# Nanobody substitutions against UPF0235 protein Atc_2609

The target is UPF0235 protein Atc_2609 from Acidithiobacillus: MQTPWRPSGSAAGTLTVQVQPGARDDCVVGYHGDALKIRLRARAVDGAANAALLSFLARRLDLGPGQVVLRHGTHSRRKVLVLSELCSHQRQLLDLLLSQSAPVEPHDHRHRPKP

The starting nanobody, numbered sequentially along its chain, is: QVKLEESGGGLVQAGGSLRLSCAASGSTSRILIIGWFRQAPGKEREFVADILWDDGDPYYADSVKGRFTIYRDNYKNTVYLQMNSLKPEDTAVYYCNAQRLGTGEKYWGQGTQVTVSS

Predicted starting complex, target first:
Amino acid sequence: MQTPWRPSGSAAGTLTVQVQPGARDDCVVGYHGDALKIRLRARAVDGAANAALLSFLARRLDLGPGQVVLRHGTHSRRKVLVLSELCSHQRQLLDLLLSQSAPVEPHDHRHRPKP
Amino acid sequence: QVKLEESGGGLVQAGGSLRLSCAASGSTSRILIIGWFRQAPGKEREFVADILWDDGDPYYADSVKGRFTIYRDNYKNTVYLQMNSLKPEDTAVYYCNAQRLGTGEKYWGQGTQVTVSS
């Protein structure tokens, strides 16, 4: 039942992530329990990996400076981020990312979305 | 800018309680996260607890869970750290820290000493 995103009002909230460092590409993999699993090229979960994570999410969600910050998990693969001052466009990108990353039903063609 | 002033430190026996206060002034509507770090002599500064300014969502370090409570006064720009069941290893200078919305800029208080005697 728990999701990676916990809203705090209409324009903010916390996002829990599980970081996998040392990957070939930066990408969102899916869920890992109540966390969004993200692979990063950065080789450690230190300051450089933290900066890479924030930059990756800022690019993916069209965030400006300071709209995503690390709240907890500086030296941990499990990190809690705060997103703030989200406009409706940025919130739509977040909702899309969360829905696309959620576990999918196997091969159910009856529920395929149409353009 | 944001100015942070800590108070409430002191000497207490093990098992006792103290309440720290952090009064924020200035551009306080721009605070995103506010909380407490501590530093014992010869050790690195460590996280204790914080709270999201707007909705009061708290987060605690494992070493203080169940003993410390962080909360905000809705009518004052003040954050409190209620410290119960204090142990000698809680002895440290406690620093208030705030992180600004929009820029991510961090502000620090001057610190307040907490000493727990056995």

All structures and binding effects here are predictions from computer-built interfaces, not measurements.

## CDR2 and the CDR3 tip

The first step is Y59G in the binder's CDR2, where tyrosine rests against target H72. Does it weaken or strengthen the predicted association? It strengthens it greatly, and the variant becomes the current lead. Glycine only grazes target R71 and H72, but binder D50 now packs against both. Removing the ring may let D50 settle closer to its polar partners.

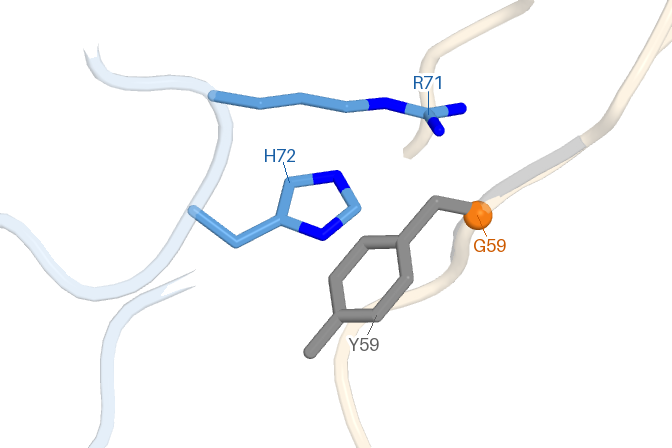
Y59G beside target R71 and H72, with the old side chain in gray, the new one in orange and target residues in blue. Each close-up shows one of several predicted models, with close polar atoms joined by dashes; the description keeps to bonds found in a majority of the models.

In CDR3, binder G102 lightly brushes target G66 and E85. Would G102R be a gain or a loss? A predicted loss, so glycine stays. Arginine makes a backbone hydrogen bond with target G66, and both packs against and forms a salt bridge with target E85. These contacts do not explain the decline, though confining a long, charged side chain may cost more than it returns.

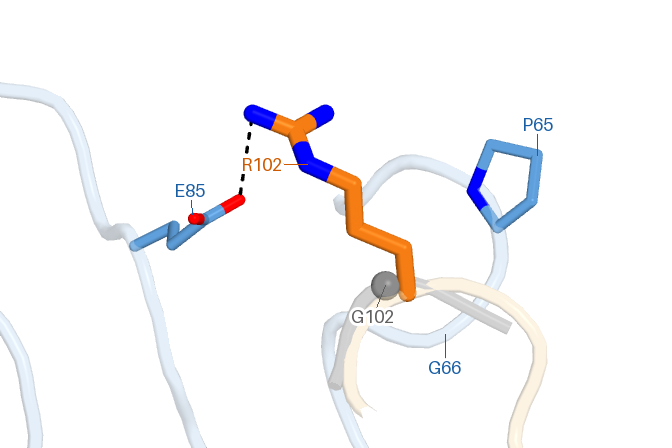
G102R with target P65, G66 and E85.

Does G102L, at that same lightly engaged glycine, damage the interface? No, predicted binding holds about level, and the current lead is unchanged. Leucine lies against target Q67 and E85, polar partners that may offer little reward for a hydrophobic side chain.

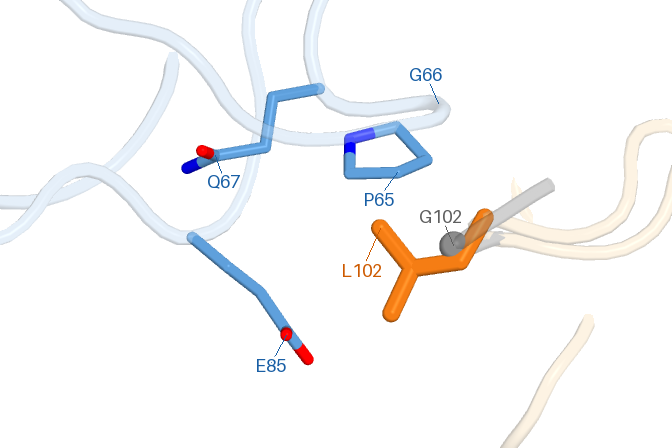
G102L with target P65, G66, Q67 and E85.

Binder D57, in CDR2, holds target R71 through a salt bridge and a backbone hydrogen bond. After D57E, is binding more or less avid? Apparently neither: the prediction is about the same, and aspartate is retained. Glutamate preserves both interactions, suggesting that an acid of either length can serve.

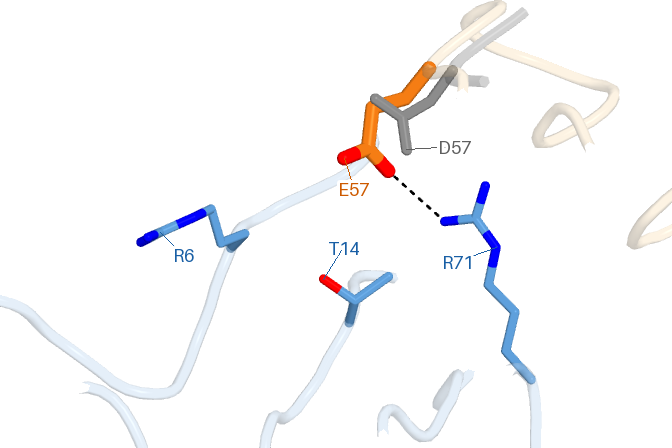
D57E with target R6, T14 and R71.

Binder G59 only skims target R71 and H72. Claim: G59R makes a better binder than the current lead. Agree or disagree? Disagree; it is predicted to bind far worse and is discarded. The variant cannot be placed reliably on the target, so its contacts are unknown. Arginine plausibly restores crowding while bringing positive charge close to target R71.

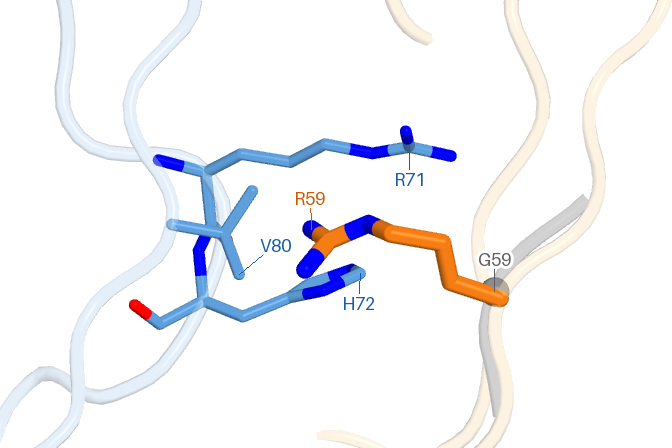
G59R laid onto the earlier design's pose, with target R71, H72 and V80.

## Around target E85 and R71

Binder L101, in CDR3, packs against target E85. Up, down or flat: predicted binding after L101K? Up, and this becomes the current lead. Lysine makes only glancing contact with target S84 and E85, while binder L32 gains packing on target S84 and binder I33 on target V82. A positive charge may suit the acidic neighborhood better than leucine does, although no salt bridge appears.

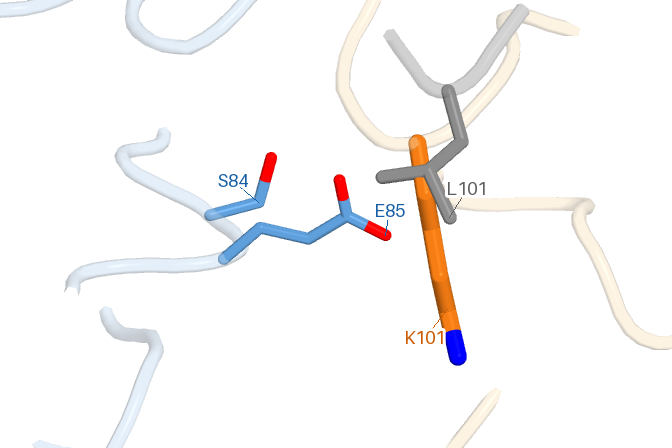
L101K with target S84 and E85.

The next step is D50Y/D55S/T103A. Binder D50 packs on target R71 and H72, with a salt bridge to the former and a hydrogen bond to the latter. Binder D55 hydrogen-bonds to target S8, and binder T103 sits at the edge of target P65 and G66. Does the trio weaken or strengthen the association? It weakens it sharply in the prediction, and none is kept. No trustworthy binding arrangement emerges. Swapping the well-connected D50 for a bulky ring is the likeliest cause, but the substitutions are not separated.

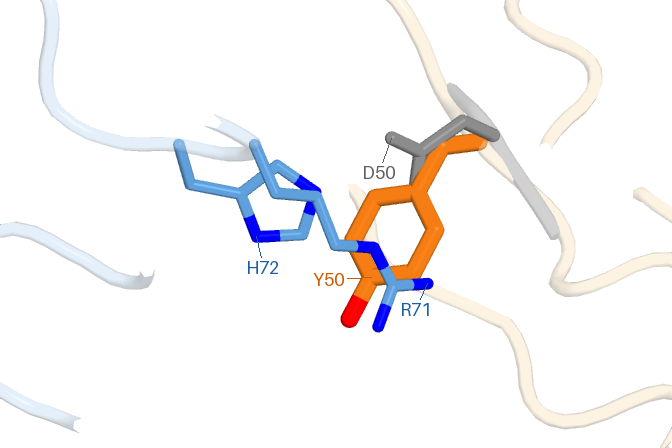
D50Y laid onto the earlier design's pose, with target R71 and H72.

With K101 next door, binder G102 loosely borders target P65, G66, Q67, S84 and E85. Would G102L now be a gain or a loss? A predicted loss, and it is set aside. Leucine only grazes target P65, G66 and E85. Elsewhere, binder R30 loses its salt bridge to target E85, and binder L32 its packing on target S84. Since this substitution was neutral earlier, its effect seems to depend on the surrounding residues.

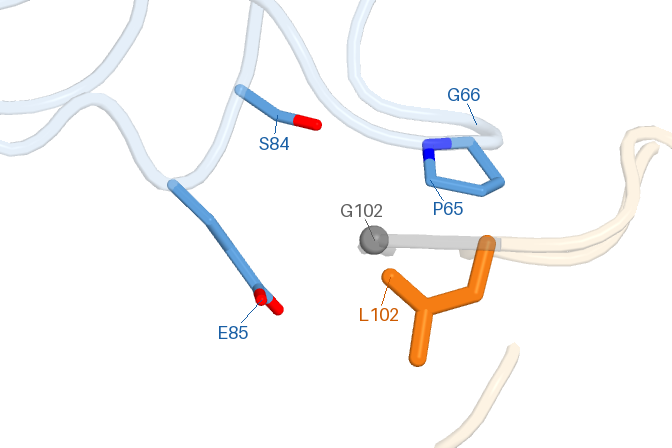
G102L with target P65, G66, S84 and E85.

## The target's V69 strand and the margins

Binder G104, in CDR3, has faint contact with target G66 and V69. Does G104L damage the interface? No, it is predicted to benefit binding and becomes the current lead. Leucine extends to target V68 as well, though all its contacts remain light. It may help by partly covering the strand's hydrophobic surface.

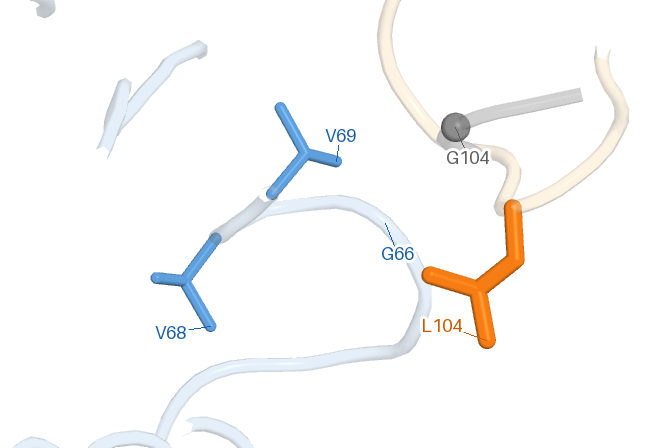
G104L with target G66, V68 and V69.

The step R30K/I51G/L104I spans all three CDRs. Binder R30 forms a salt bridge with target E85, binder I51 brushes target R71, and binder L104 skims target G66, V68 and V69. Is the resulting binding more or less avid? Less avid, by prediction, so the current lead stands. K30 has no lasting target contact, G51 still brushes target R71, and I104 reaches only target G66. Binder L52 shifts its packing from target R71 to V82, and binder D55 gains packing on target S8. The lost salt bridge and reduced valine coverage could both matter, but no single substitution can be blamed.

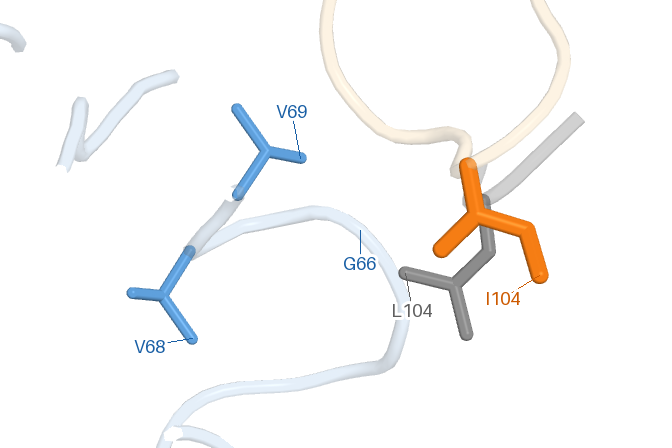
L104I with target G66, V68 and V69.

Binder T28, in CDR1, makes no consistent contact with the target. Claim: T28I improves on the current lead. Agree or disagree? Disagree; predicted binding is about equal, and threonine stays. Isoleucine also finds no steady partner, so this position probably lies outside the interface.

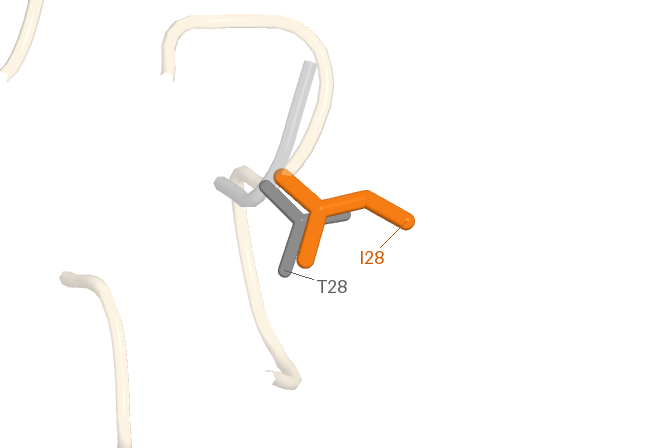
T28I, with no target residue close enough to be drawn.

In the current lead, binder K101 rests against target E85. Up, down or flat: predicted binding after the reversal K101L? Far down, so lysine remains. Leucine also packs on target E85, so the contacts alone do not explain the gap. Both directions of this swap favor lysine, supporting the inference that its charge or polarity suits the site.

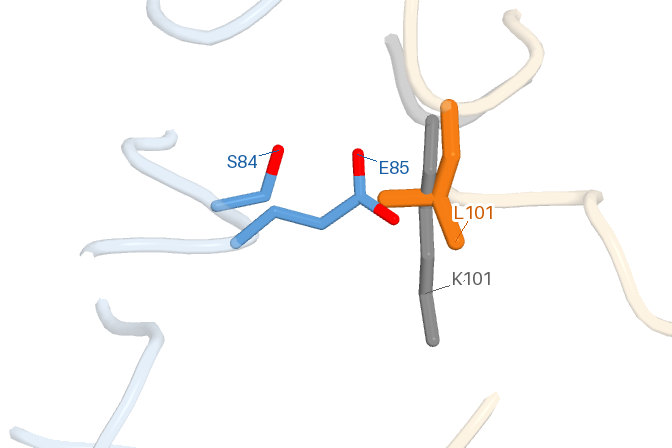
K101L with target S84 and E85.

## The target's arginines and the CDR3 flank

Binder D57 now forms salt bridges with target R6 and R71, plus its backbone hydrogen bond to R71. Does D57L weaken or strengthen the association? The model has it weakening greatly, and D57 is kept. Leucine packs on target R6 and P7 and makes a backbone hydrogen bond to R6, but both salt bridges and the hold on R71 are gone. Given that glutamate was tolerated, negative charge appears to be what matters.

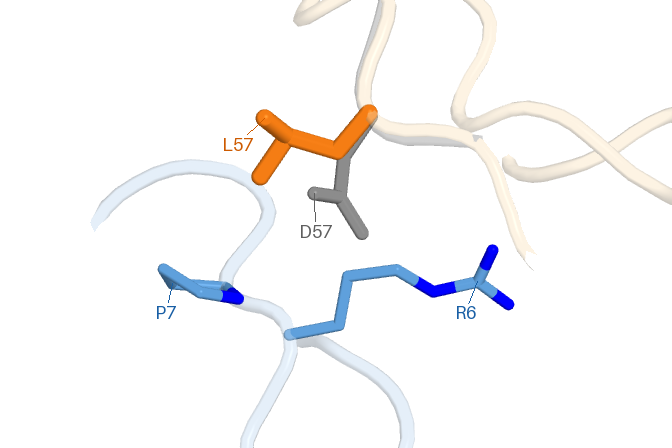
D57L with target R6 and P7, the old binder laid onto the new pose.

Binder T103 lightly meets target P65, G66 and V69. Would T103H be a gain or a loss? A predicted loss, and threonine stays. Histidine still grazes target P65 and G66 but no longer reaches V69. The ring may fit this edge poorly, though such faint contacts explain little.

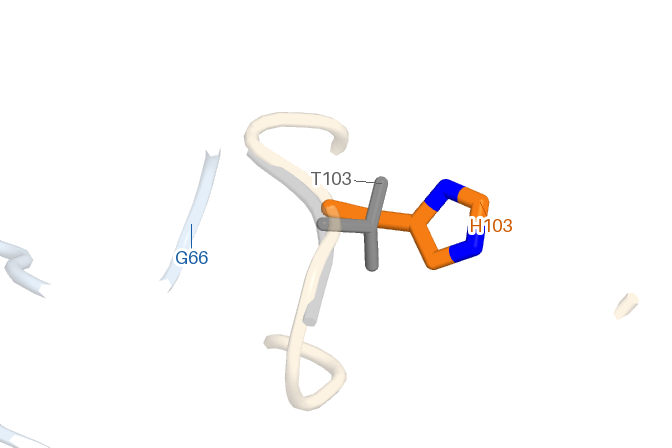
T103H with target G66.

Next is I51L/G102L/K106R. Binder I51 brushes target R71, binder G102 skims target P65, G66 and E85, and binder K106, in CDR3, has no steady partner. Does this combination damage the interface? No, predicted binding improves, and all three enter the current lead. L51 still brushes target R71, L102 packs on target E85, and R106 remains unengaged. Binder L104 now packs on target V69, while binder Q99 loses its packing there and binder I33 loses its packing on target V82. CDR3 may sit more favorably, but credit belongs to the set, especially as G102L alone never helped.

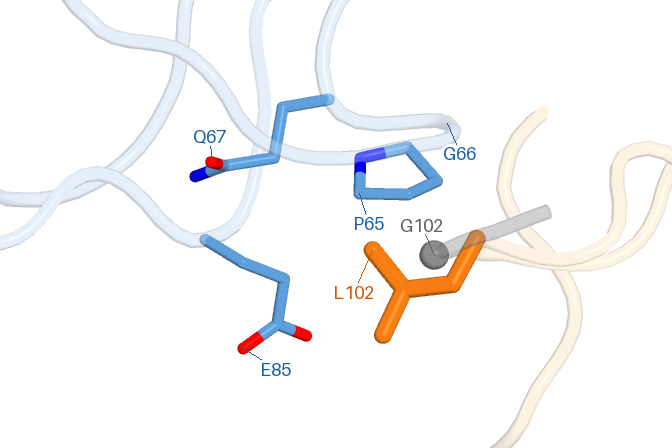
G102L with target P65, G66, Q67 and E85.

Consider L32S/D50Y/L102D. Binder L32, in CDR1, lies against target V82, and binder L102 against target E85. Binder D50 keeps its packing and polar bonds with target R71 and H72. Is binding afterward more or less avid? Far less avid, the prediction says, and the variant is dropped. Its position on the target is too uncertain to read contacts from. Lost hydrophobic cover, a lost salt bridge and an acid placed beside target E85 could each contribute. D50Y occurs in both triple variants that cannot be placed, but is never tried alone.

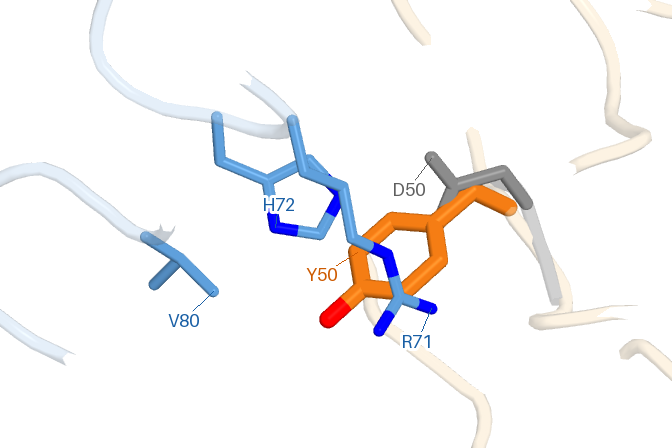
D50Y laid onto the earlier design's pose, with target R71, H72 and V80.

Binder L104 packs on target G66 and V69. Claim: L104F binds better than the current lead. Agree or disagree? Disagree; it is predicted to bind worse, so leucine stays. Phenylalanine adds packing on target V68, but binder D50 loses its packing on target R71, and binder L102 on target E85. The larger ring may buy local contact by disturbing the fit elsewhere.

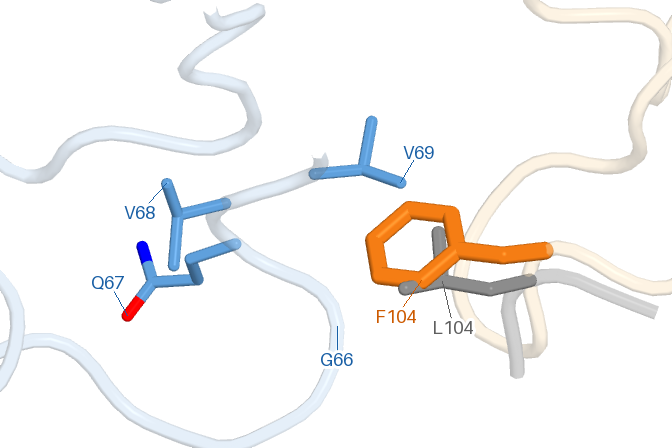
L104F with target G66, Q67, V68 and V69.

Binder Q99, in CDR3, is only just in contact with target V69. Up, down or flat: predicted binding after Q99W? Down, and glutamine is retained. Tryptophan does pack on target V69, so the contacts leave the decline unexplained. Its bulk may be awkward where binder L104 already covers that valine.

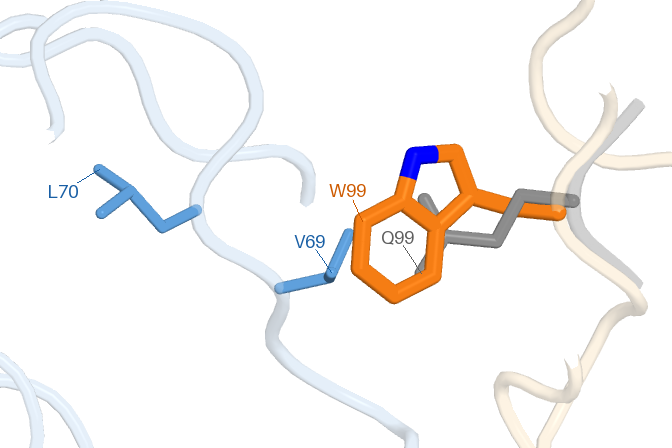
Q99W with target V69 and L70.

## The whole interface

The best design carries I51L/Y59G/L101K/G102L/G104L/K106R. It has a confidently modelled interface and is predicted to bind far better than the starting nanobody.

Its sequence is: QVKLEESGGGLVQAGGSLRLSCAASGSTSRILIIGWFRQAPGKEREFVADLLWDDGDPGYADSVKGRFTIYRDNYKNTVYLQMNSLKPEDTAVYYCNAQRKLTLERYWGQGTQVTVSS

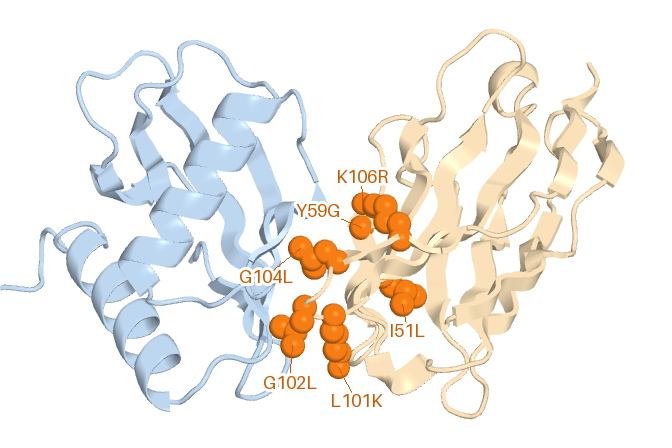
The whole final complex, with the target in pale blue, the binder in pale orange and side chains that differ from the start as orange spheres.

The predictions favor acids facing the target's basic patch: binder D50 against target R71 and H72, and an acid at binder position 57 against target R71, with D57 also reaching target R6. Hydrophobic binder residues surround them, with I33 and L52 on target R71, F47 on target H72, and L32 and L52 on target V82. Binder D55 adds a hydrogen bond to target S8. Nearby, binder position 59 does best as glycine, ahead of tyrosine or arginine.

In CDR3, the predictions favor lysine over leucine at binder position 101, near target E85, and leucine at 104, over target G66 and V69. Binder L102 packs on target E85 but appears in an improved design only alongside I51L/K106R. They disfavor removing the CDR2 acids, arginine at binder position 59 or 102, and the rings tried at 99, 103 and 104, even where these add local contact.